Mutating a minibinder against a DUF2004 domain-containing protein

The target was a DUF2004 domain-containing protein from Bacteroidota.

Target sequence: MTNYHLPYFEQLPADGLDEYYEAMAVLNGHEIVLDLNLDSRKLSPSGFEKTKHLLEHLADIDSQNKAYIRQDYEDETEGHTVREYLQHHLEDIPQEELAKLIDLDNHNTSPLVQLLDKLKLVRLGLYPDSDEFAICDYSIGEDITNYLIVVYIDQNSNISQLTIES

Starting binder sequence: MSRVKRILRRLLRRLRRRYGFPPDSDVDELDAEDIIAILAFAERKGERFPSSHKKAYMEYIKEKRR

Modelled complex:
Amino acid sequence: MTNYHLPYFEQLPADGLDEYYEAMAVLNGHEIVLDLNLDSRKLSPSGFEKTKHLLEHLADIDSQNKAYIRQDYEDETEGHTVREYLQHHLEDIPQEELAKLIDLDNHNTSPLVQLLDKLKLVRLGLYPDSDEFAICDYSIGEDITNYLIVVYIDQNSNISQLTIES
Amino acid sequence: MSRVKRILRRLLRRLRRRYGFPPDSDVDELDAEDIIAILAFAERKGERFPSSHKKAYMEYIKEKRR
Repeated sequence: MTNYHLPYFEQLPADGLDEYYEAMAVLNGHEIVLDLNLDSRKLSPSGFEKTKHLLEHLADIDSQNKAYIRQDYEDETEGHTVREYLQHHLEDIPQEELAKLIDLDNHNTSPLVQLLDKLKLVRLGLYPDSDEFAICDYSIGEDITNYLIVVYIDQNSNISQLTIES
Repeated sequence: MSRVKRILRRLLRRLRRRYGFPPDSDVDELDAEDIIAILAFAERKGERFPSSHKKAYMEYIKEKRR
């Protein structure tokens, strides 16, 4: 085999891989950065098939991640990561800027839930050689904050971690 | 994959979006002096770094100088 074909990244030379590739996708009307990280400059047949499968189902991965994020938000006993992220931003963002994101006069939907609904995928990184197979960055607005909700996906397509990073 | 490259790429994308600097070069194409200049630029613009990020950047710069 002389070339790998991956959605978004197109043709990659199997005998001359780089350590890093970047591409762009449009998901639900917004751009996301995709990156492929090959520290070994090699991509095993298994790594290729898993990478291709994930790329073919980006919308499903995003939906799964958003469901997991909402579950963390709704979990009154163990959930704290998403609420910490959202509460920090309610307190830290100047009210003039916050009013551009959410409706502060909305009596039917809390500001926390409105911010939760603003989270969107901004970057998805693929690491075929790693137990942390995919790392997905979510933001309420990259122009507003450096902080991200980050979802880690393992080699078996299971979410293994949800954290706040910058 | 090195965690430092991931956080540095996040920083680079943020700086390009907000200030139009640095160029679109990938992290692997930057030498140590380029990275030092980028970090200095970020600090002048008021970007703050967690101490764990600062440590990672300094170690990465040392590696690049070899």

All structures and binding effects here are computed estimates, still to be confirmed by experiment.

Round 1. The mutations R3K, E47W and H53E, made together in the starting binder, were predicted to stabilize the complex. In helix 3, H53 had only grazed the target's terminal S166, whereas E53 rested against it and hydrogen bonded to its backbone and side chain. Loop residue 47 traded a hydrogen bond to target N146 for packing against it, and K3 made only faint contact. The binder also shifted, so no single mutation could take the credit. This design became the reference, the best so far and the basis for further mutation.

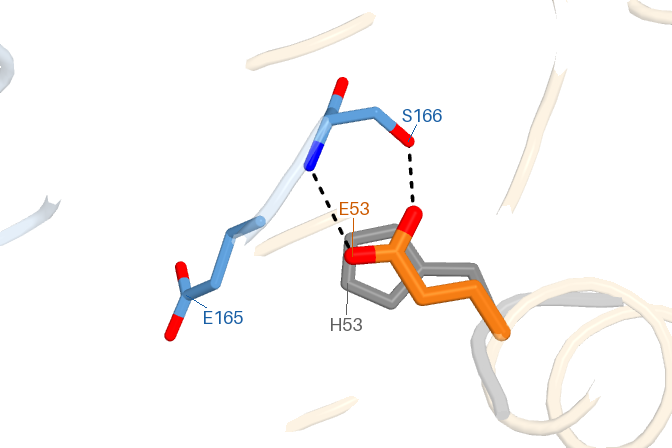
H53E beside target E165 and S166, with the old binder laid onto the new pose, the old side chain gray, the new one orange and target residues blue. These views use one predicted model apiece and draw its polar contacts as dashes; the text follows the consensus of the predictions, so the two can differ.

Round 2. R6E, in helix 1, was expected to hurt greatly. The arginine had lain against target Y127 and I135 and formed a salt bridge with target E132. Glutamate engaged only Y127, and the binder moved, losing some contacts made by its R10 and R13. Reversing the charge beside an acidic partner probably removed an anchor for the helix, and the reference kept R6.

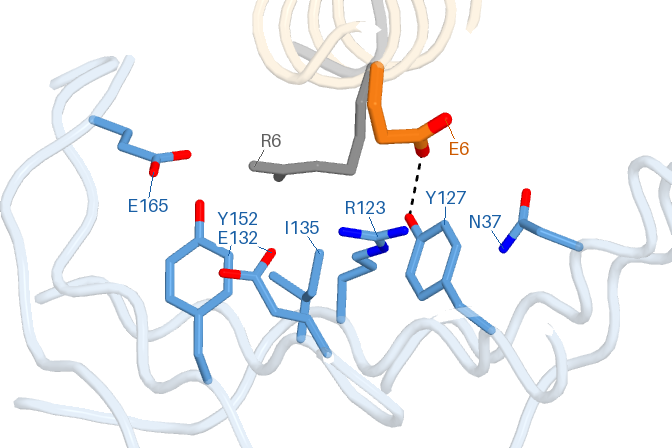
R6E with surrounding target residues, including Y127, E132 and I135.

Round 3. R13I was predicted to destabilize the complex and was dropped. Isoleucine preserved this helix 1 position's packing against target Y20 but could not hydrogen bond to target N37. It also removed a positive charge close to target R123, yet that relief apparently did not make up for losing a long, polar side chain.

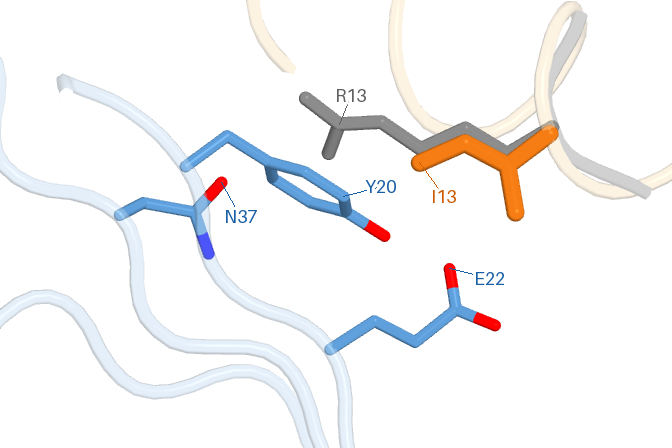
R13I near target Y20, E22 and N37.

Round 4. The loop mutation R48L was predicted to destabilize the complex strongly. Leucine kept the backbone hydrogen bond to target N146 and packed against target Y147, but gave up the salt bridge to target D92. The binder shifted, breaking the salt bridges from its R6 and R9 to target E132 and D39. The cost could have come from this wider rearrangement as well as the local change. R48 stayed.

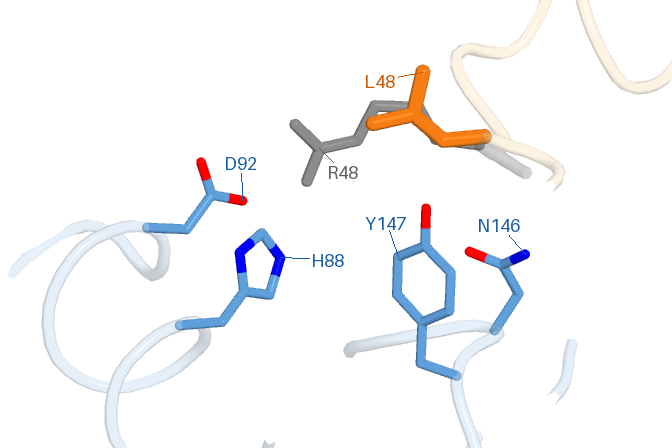
R48L with target H88, D92, N146 and Y147.

Round 5. Combining R13K, R14D and R17A was expected to hurt badly. K13 still lay against target Y20 but lacked the hydrogen bond to target N37. D14 lost arginine's hydrogen bonds to the target backbone at N146 and S166 and its packing against L148, while A17 lost contact with target E22 and V33. Much of the helix's grip vanished at once, so the blame could not be apportioned. None of the three was kept.

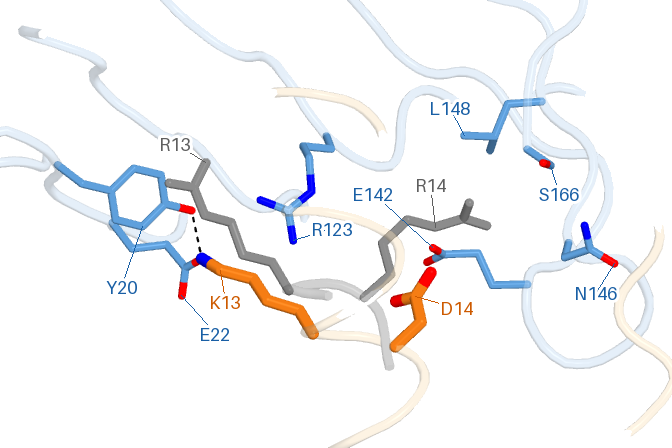
R13K and R14D among target residues including Y20, N146, L148 and S166.

Round 6. With K3H, R9Q and F49L, the complex was predicted to be far less stable. The binder docked differently: R9 had paired with target D39, but Q9 sat by target N146 and S166. Positions 3 and 49 lost their light contacts. The new hydrogen bond from Q9 to N146 thus belonged to another binding arrangement and said little about glutamine in the original one. The reference was unchanged.

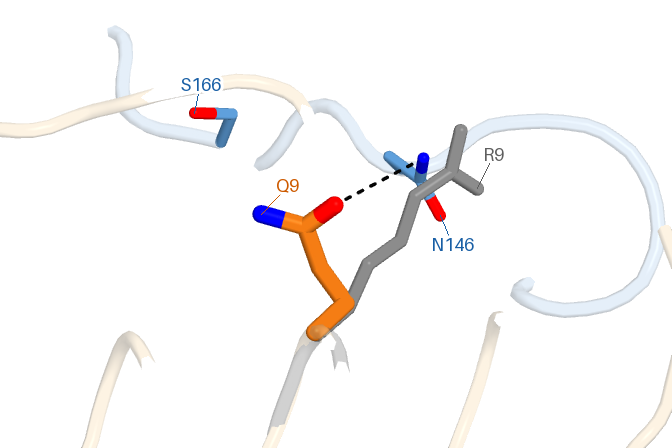
R9Q near target N146 and S166, with the old binder laid onto the new pose.

Round 7. F49M on its own was expected to hurt substantially. This loop phenylalanine had only brushed target Y147 and S166, and methionine made no lasting contact, a difference too small to explain the result. Farther away, binder R6 and R9 lost their salt bridges to target E132 and D39. The ring may have helped to hold the binder in shape, and it was retained.

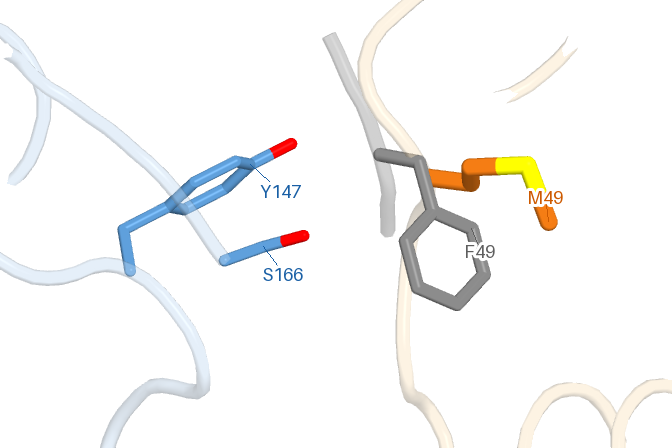
F49M beside target Y147 and S166.

Round 8. W47N was predicted to destabilize the complex markedly. Tryptophan had packed against target N146, which the smaller asparagine hardly reached. The binder shifted, with its R6 leaving target Y127 and E132 and its R9 leaving target D39. A broad ring seemed to seat this loop better than a small amide, although that did not establish how much E47W had contributed in round 1. W47 remained.

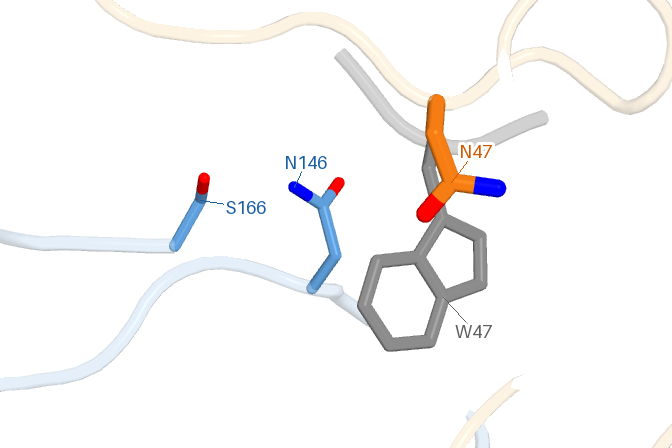
W47N next to target N146 and S166.

Round 9. P50L, in the same loop, was expected to help. Proline had packed only against target Y147. Leucine extended that packing to target I164 and E165 and made a backbone hydrogen bond to target S166. It has a longer reach than proline and a free backbone NH, and either could have contributed. Although binder R10 lost some packing, this design became the reference.

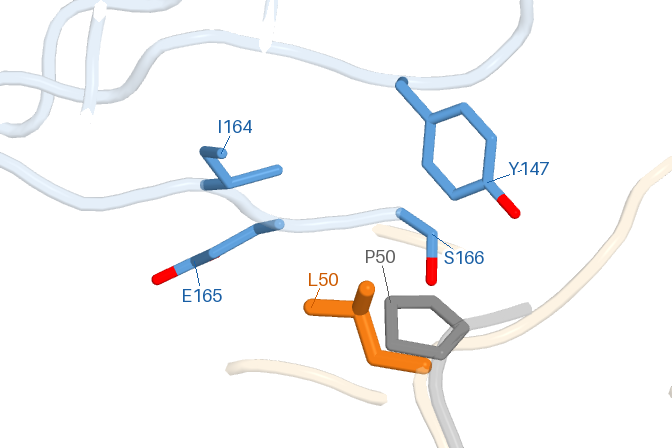
P50L with target Y147, I164, E165 and S166.

Round 10. For R14A, the prediction was a large destabilization. Trimming this helix 1 side chain to a methyl group removed its hydrogen bonds to the target backbone at N146 and S166, along with its packing against target L148. The binder shifted, and its R6, R9 and R13 lost contacts too. This suggested that R14 helped position the whole helix, and the arginine was kept.

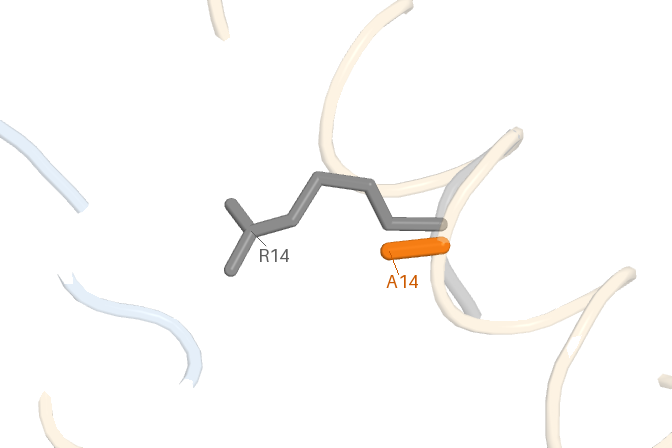
R14A, with the old binder laid onto the new pose and no target residue close enough to be drawn.

Round 11. R17E was predicted to leave stability about the same. The arginine, in helix 1, had formed a salt bridge with target E22 and lain against target M24 and V33. Glutamate sat near the like charge of E22 but found a partner in target R123. With both charges within reach, this part of the target appeared to accommodate either sign. The reference kept R17.

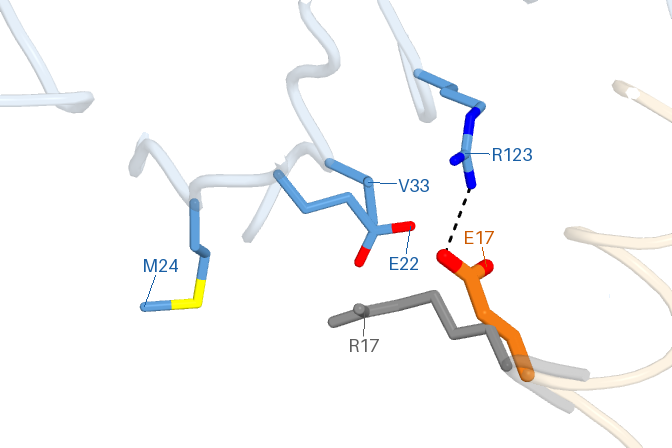
R17E amid target E22, M24, V33 and R123.

Round 12. R17K was expected neither to help nor to hurt. Despite keeping the positive charge, lysine lost the salt bridge to target E22 and only skimmed target V33, while other contacts reshuffled around target Y20 and D39. Arginine's contacts here therefore seemed dispensable or easily offset. The mutation was not adopted.

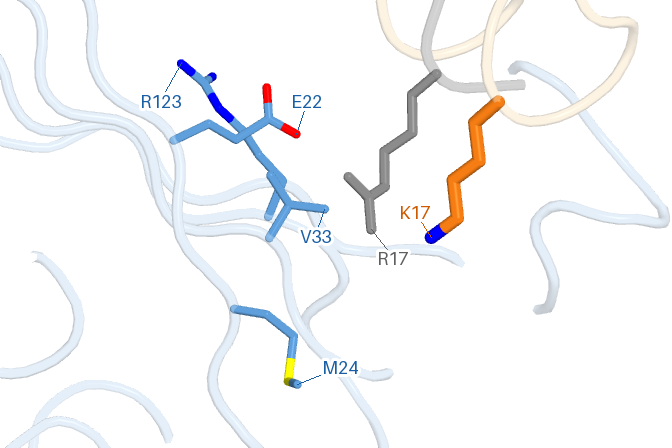
R17K with target E22, M24, V33 and R123.

Round 13. Together, R13E, L50V and E53L were predicted to destabilize the complex severely. In the reference, R13 lay against target Y20, L50 against target Y147, I164 and E165, and E53 hydrogen bonded to target S166. The mutant could not be placed reliably on the target, so there were no new contacts to interpret and no way to single out a cause. All three were discarded.

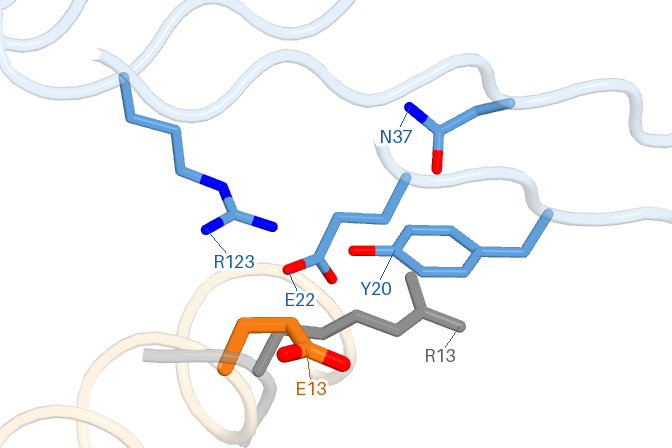
R13E with target Y20, E22, N37 and R123.

Round 14. R48T was expected to make little difference and was not carried forward. Threonine lost the salt bridge to target D92, but kept the backbone hydrogen bonds to target N146 and Y147 and added a side-chain hydrogen bond to Y147. Leucine had lost the same bridge in round 4, so that loss alone was unlikely to explain its result. A small polar residue may have suited the site better, or L50, acquired in between, may have made the loop more forgiving.

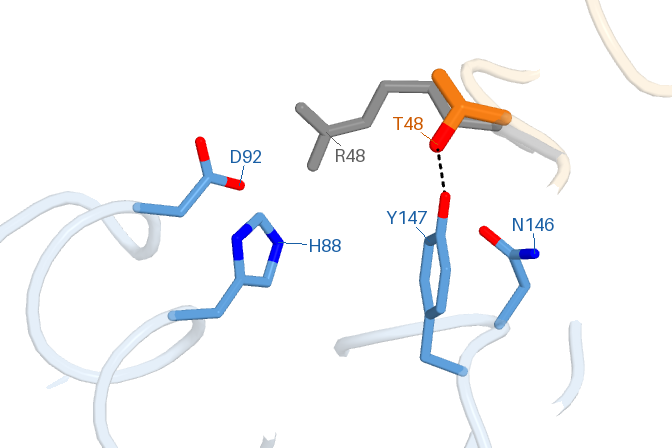
R48T near target H88, D92, N146 and Y147.

Round 15. R14E was predicted to destabilize the complex. Glutamate cannot donate hydrogen bonds to backbone carbonyls as arginine does, and it lost the contacts with target N146, S166 and L148 while approaching the like charge of target E142. The binder shifted as well. Since uncharged alanine had fared even worse, the missing arginine was a likelier cause than repulsion. The reference held on to R14.

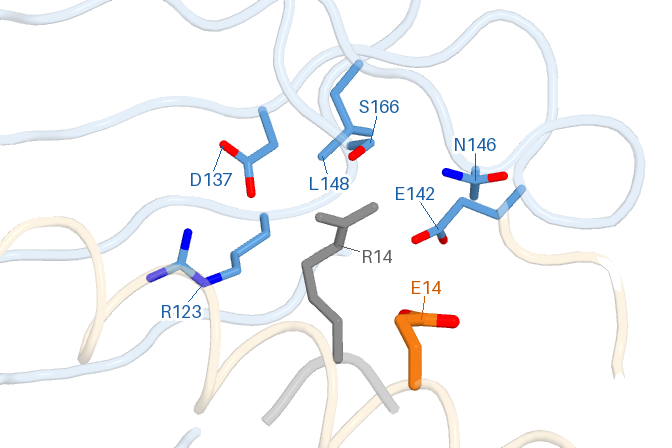
R14E among target residues including E142, N146, L148 and S166.

Round 16. With R17V, predicted stability was essentially unchanged. Valine made no persistent contact, giving up arginine's interactions with target E22, M24 and V33, while binder M1 picked up contacts with target N37 and D39. Acidic, basic and hydrophobic replacements had now all been tolerated, suggesting that a residue can look well connected yet contribute little. The reference stood.

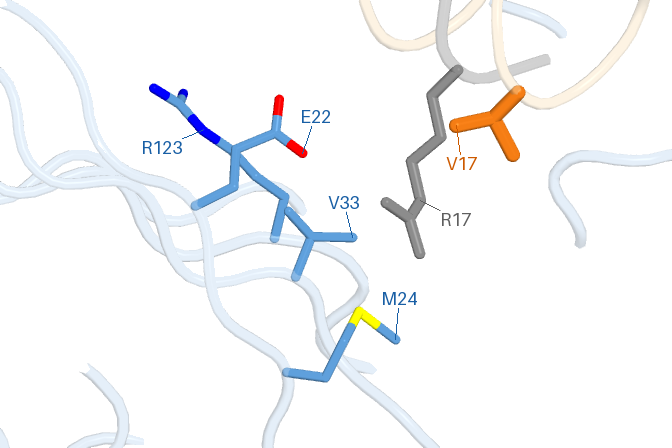
R17V beside target E22, M24, V33 and R123.

Round 17. The set R9P, R18Q and F49M was expected to hurt. P9 lost the salt bridge to target D39, Q18 lost the hydrogen bond to the backbone of target E142, and M49 grazed target S166 much as phenylalanine had. Proline may also have strained helix 1. The penalty was milder than for F49M alone in the earlier reference, a hint that such effects depend on the surrounding sequence. The set was rejected.

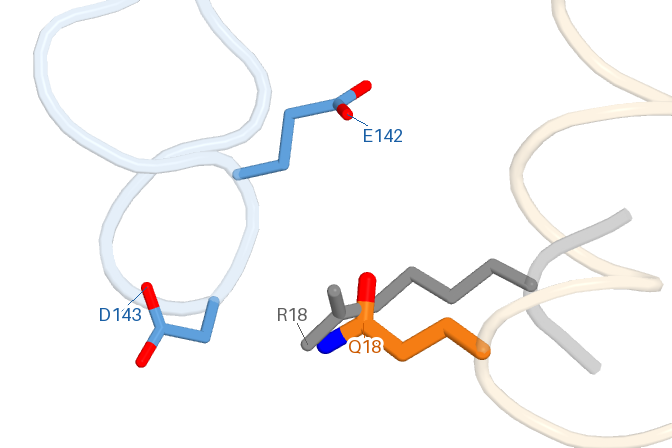
R18Q next to target E142 and D143.

Round 18. I7H, in helix 1, was predicted to stabilize the complex. Isoleucine had made no sustained contact with the target, whereas histidine packed against target E165. A polar ring plausibly suited this acidic neighbor better than a branched hydrocarbon, and it widened the interface without replacing an existing contact residue. This design became the reference.

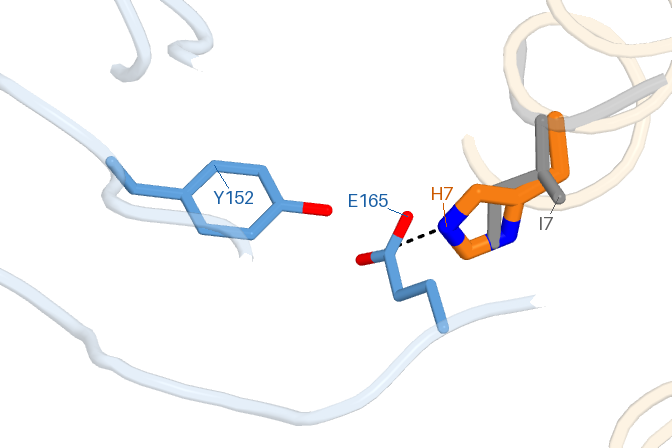
I7H near target Y152 and E165.

The best design overall came from round 18 and carried R3K, I7H, E47W, P50L and H53E. It was predicted to form a far more stable complex than the starting binder, with a confidently modelled interface.

Final binder sequence: MSKVKRHLRRLLRRLRRRYGFPPDSDVDELDAEDIIAILAFAERKGWRFLSSEKKAYMEYIKEKRR

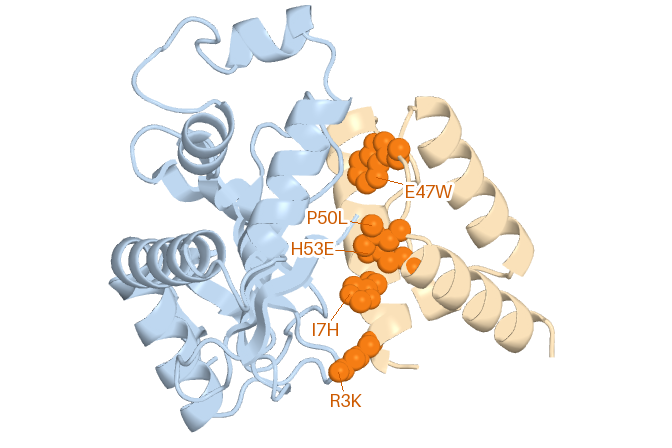
The whole final complex, with the target pale blue, the binder pale orange and the side chains that differ from the start as orange spheres.

For this target, the predictions favored an arginine-rich helix facing a largely acidic surface. The clearest cases were binder R6, by target Y127, E132 and I135; R13, by target Y20 and N37; and R14, reaching the target backbone at N146 and S166. Each combined packing with a polar interaction. Binder R9, R10 and R18 added salt bridges or hydrogen bonds but were never mutated alone. Histidine was preferred to isoleucine at position 7, while position 17 accepted varied chemistry.

The predictions also favored a loop fitted against target N146, Y147 and the C terminus, with a large aromatic residue at binder position 47, phenylalanine at 49 and leucine at 50. Arginine or threonine served at 48, and nearby E53 hydrogen bonded to target S166, though its own contribution was never isolated. They argued against acidic residues at binder positions 6 and 14, alanine at 14, isoleucine at 13, asparagine at 47 and leucine at 48, and against treating F49 as replaceable merely because it had so little contact with the target.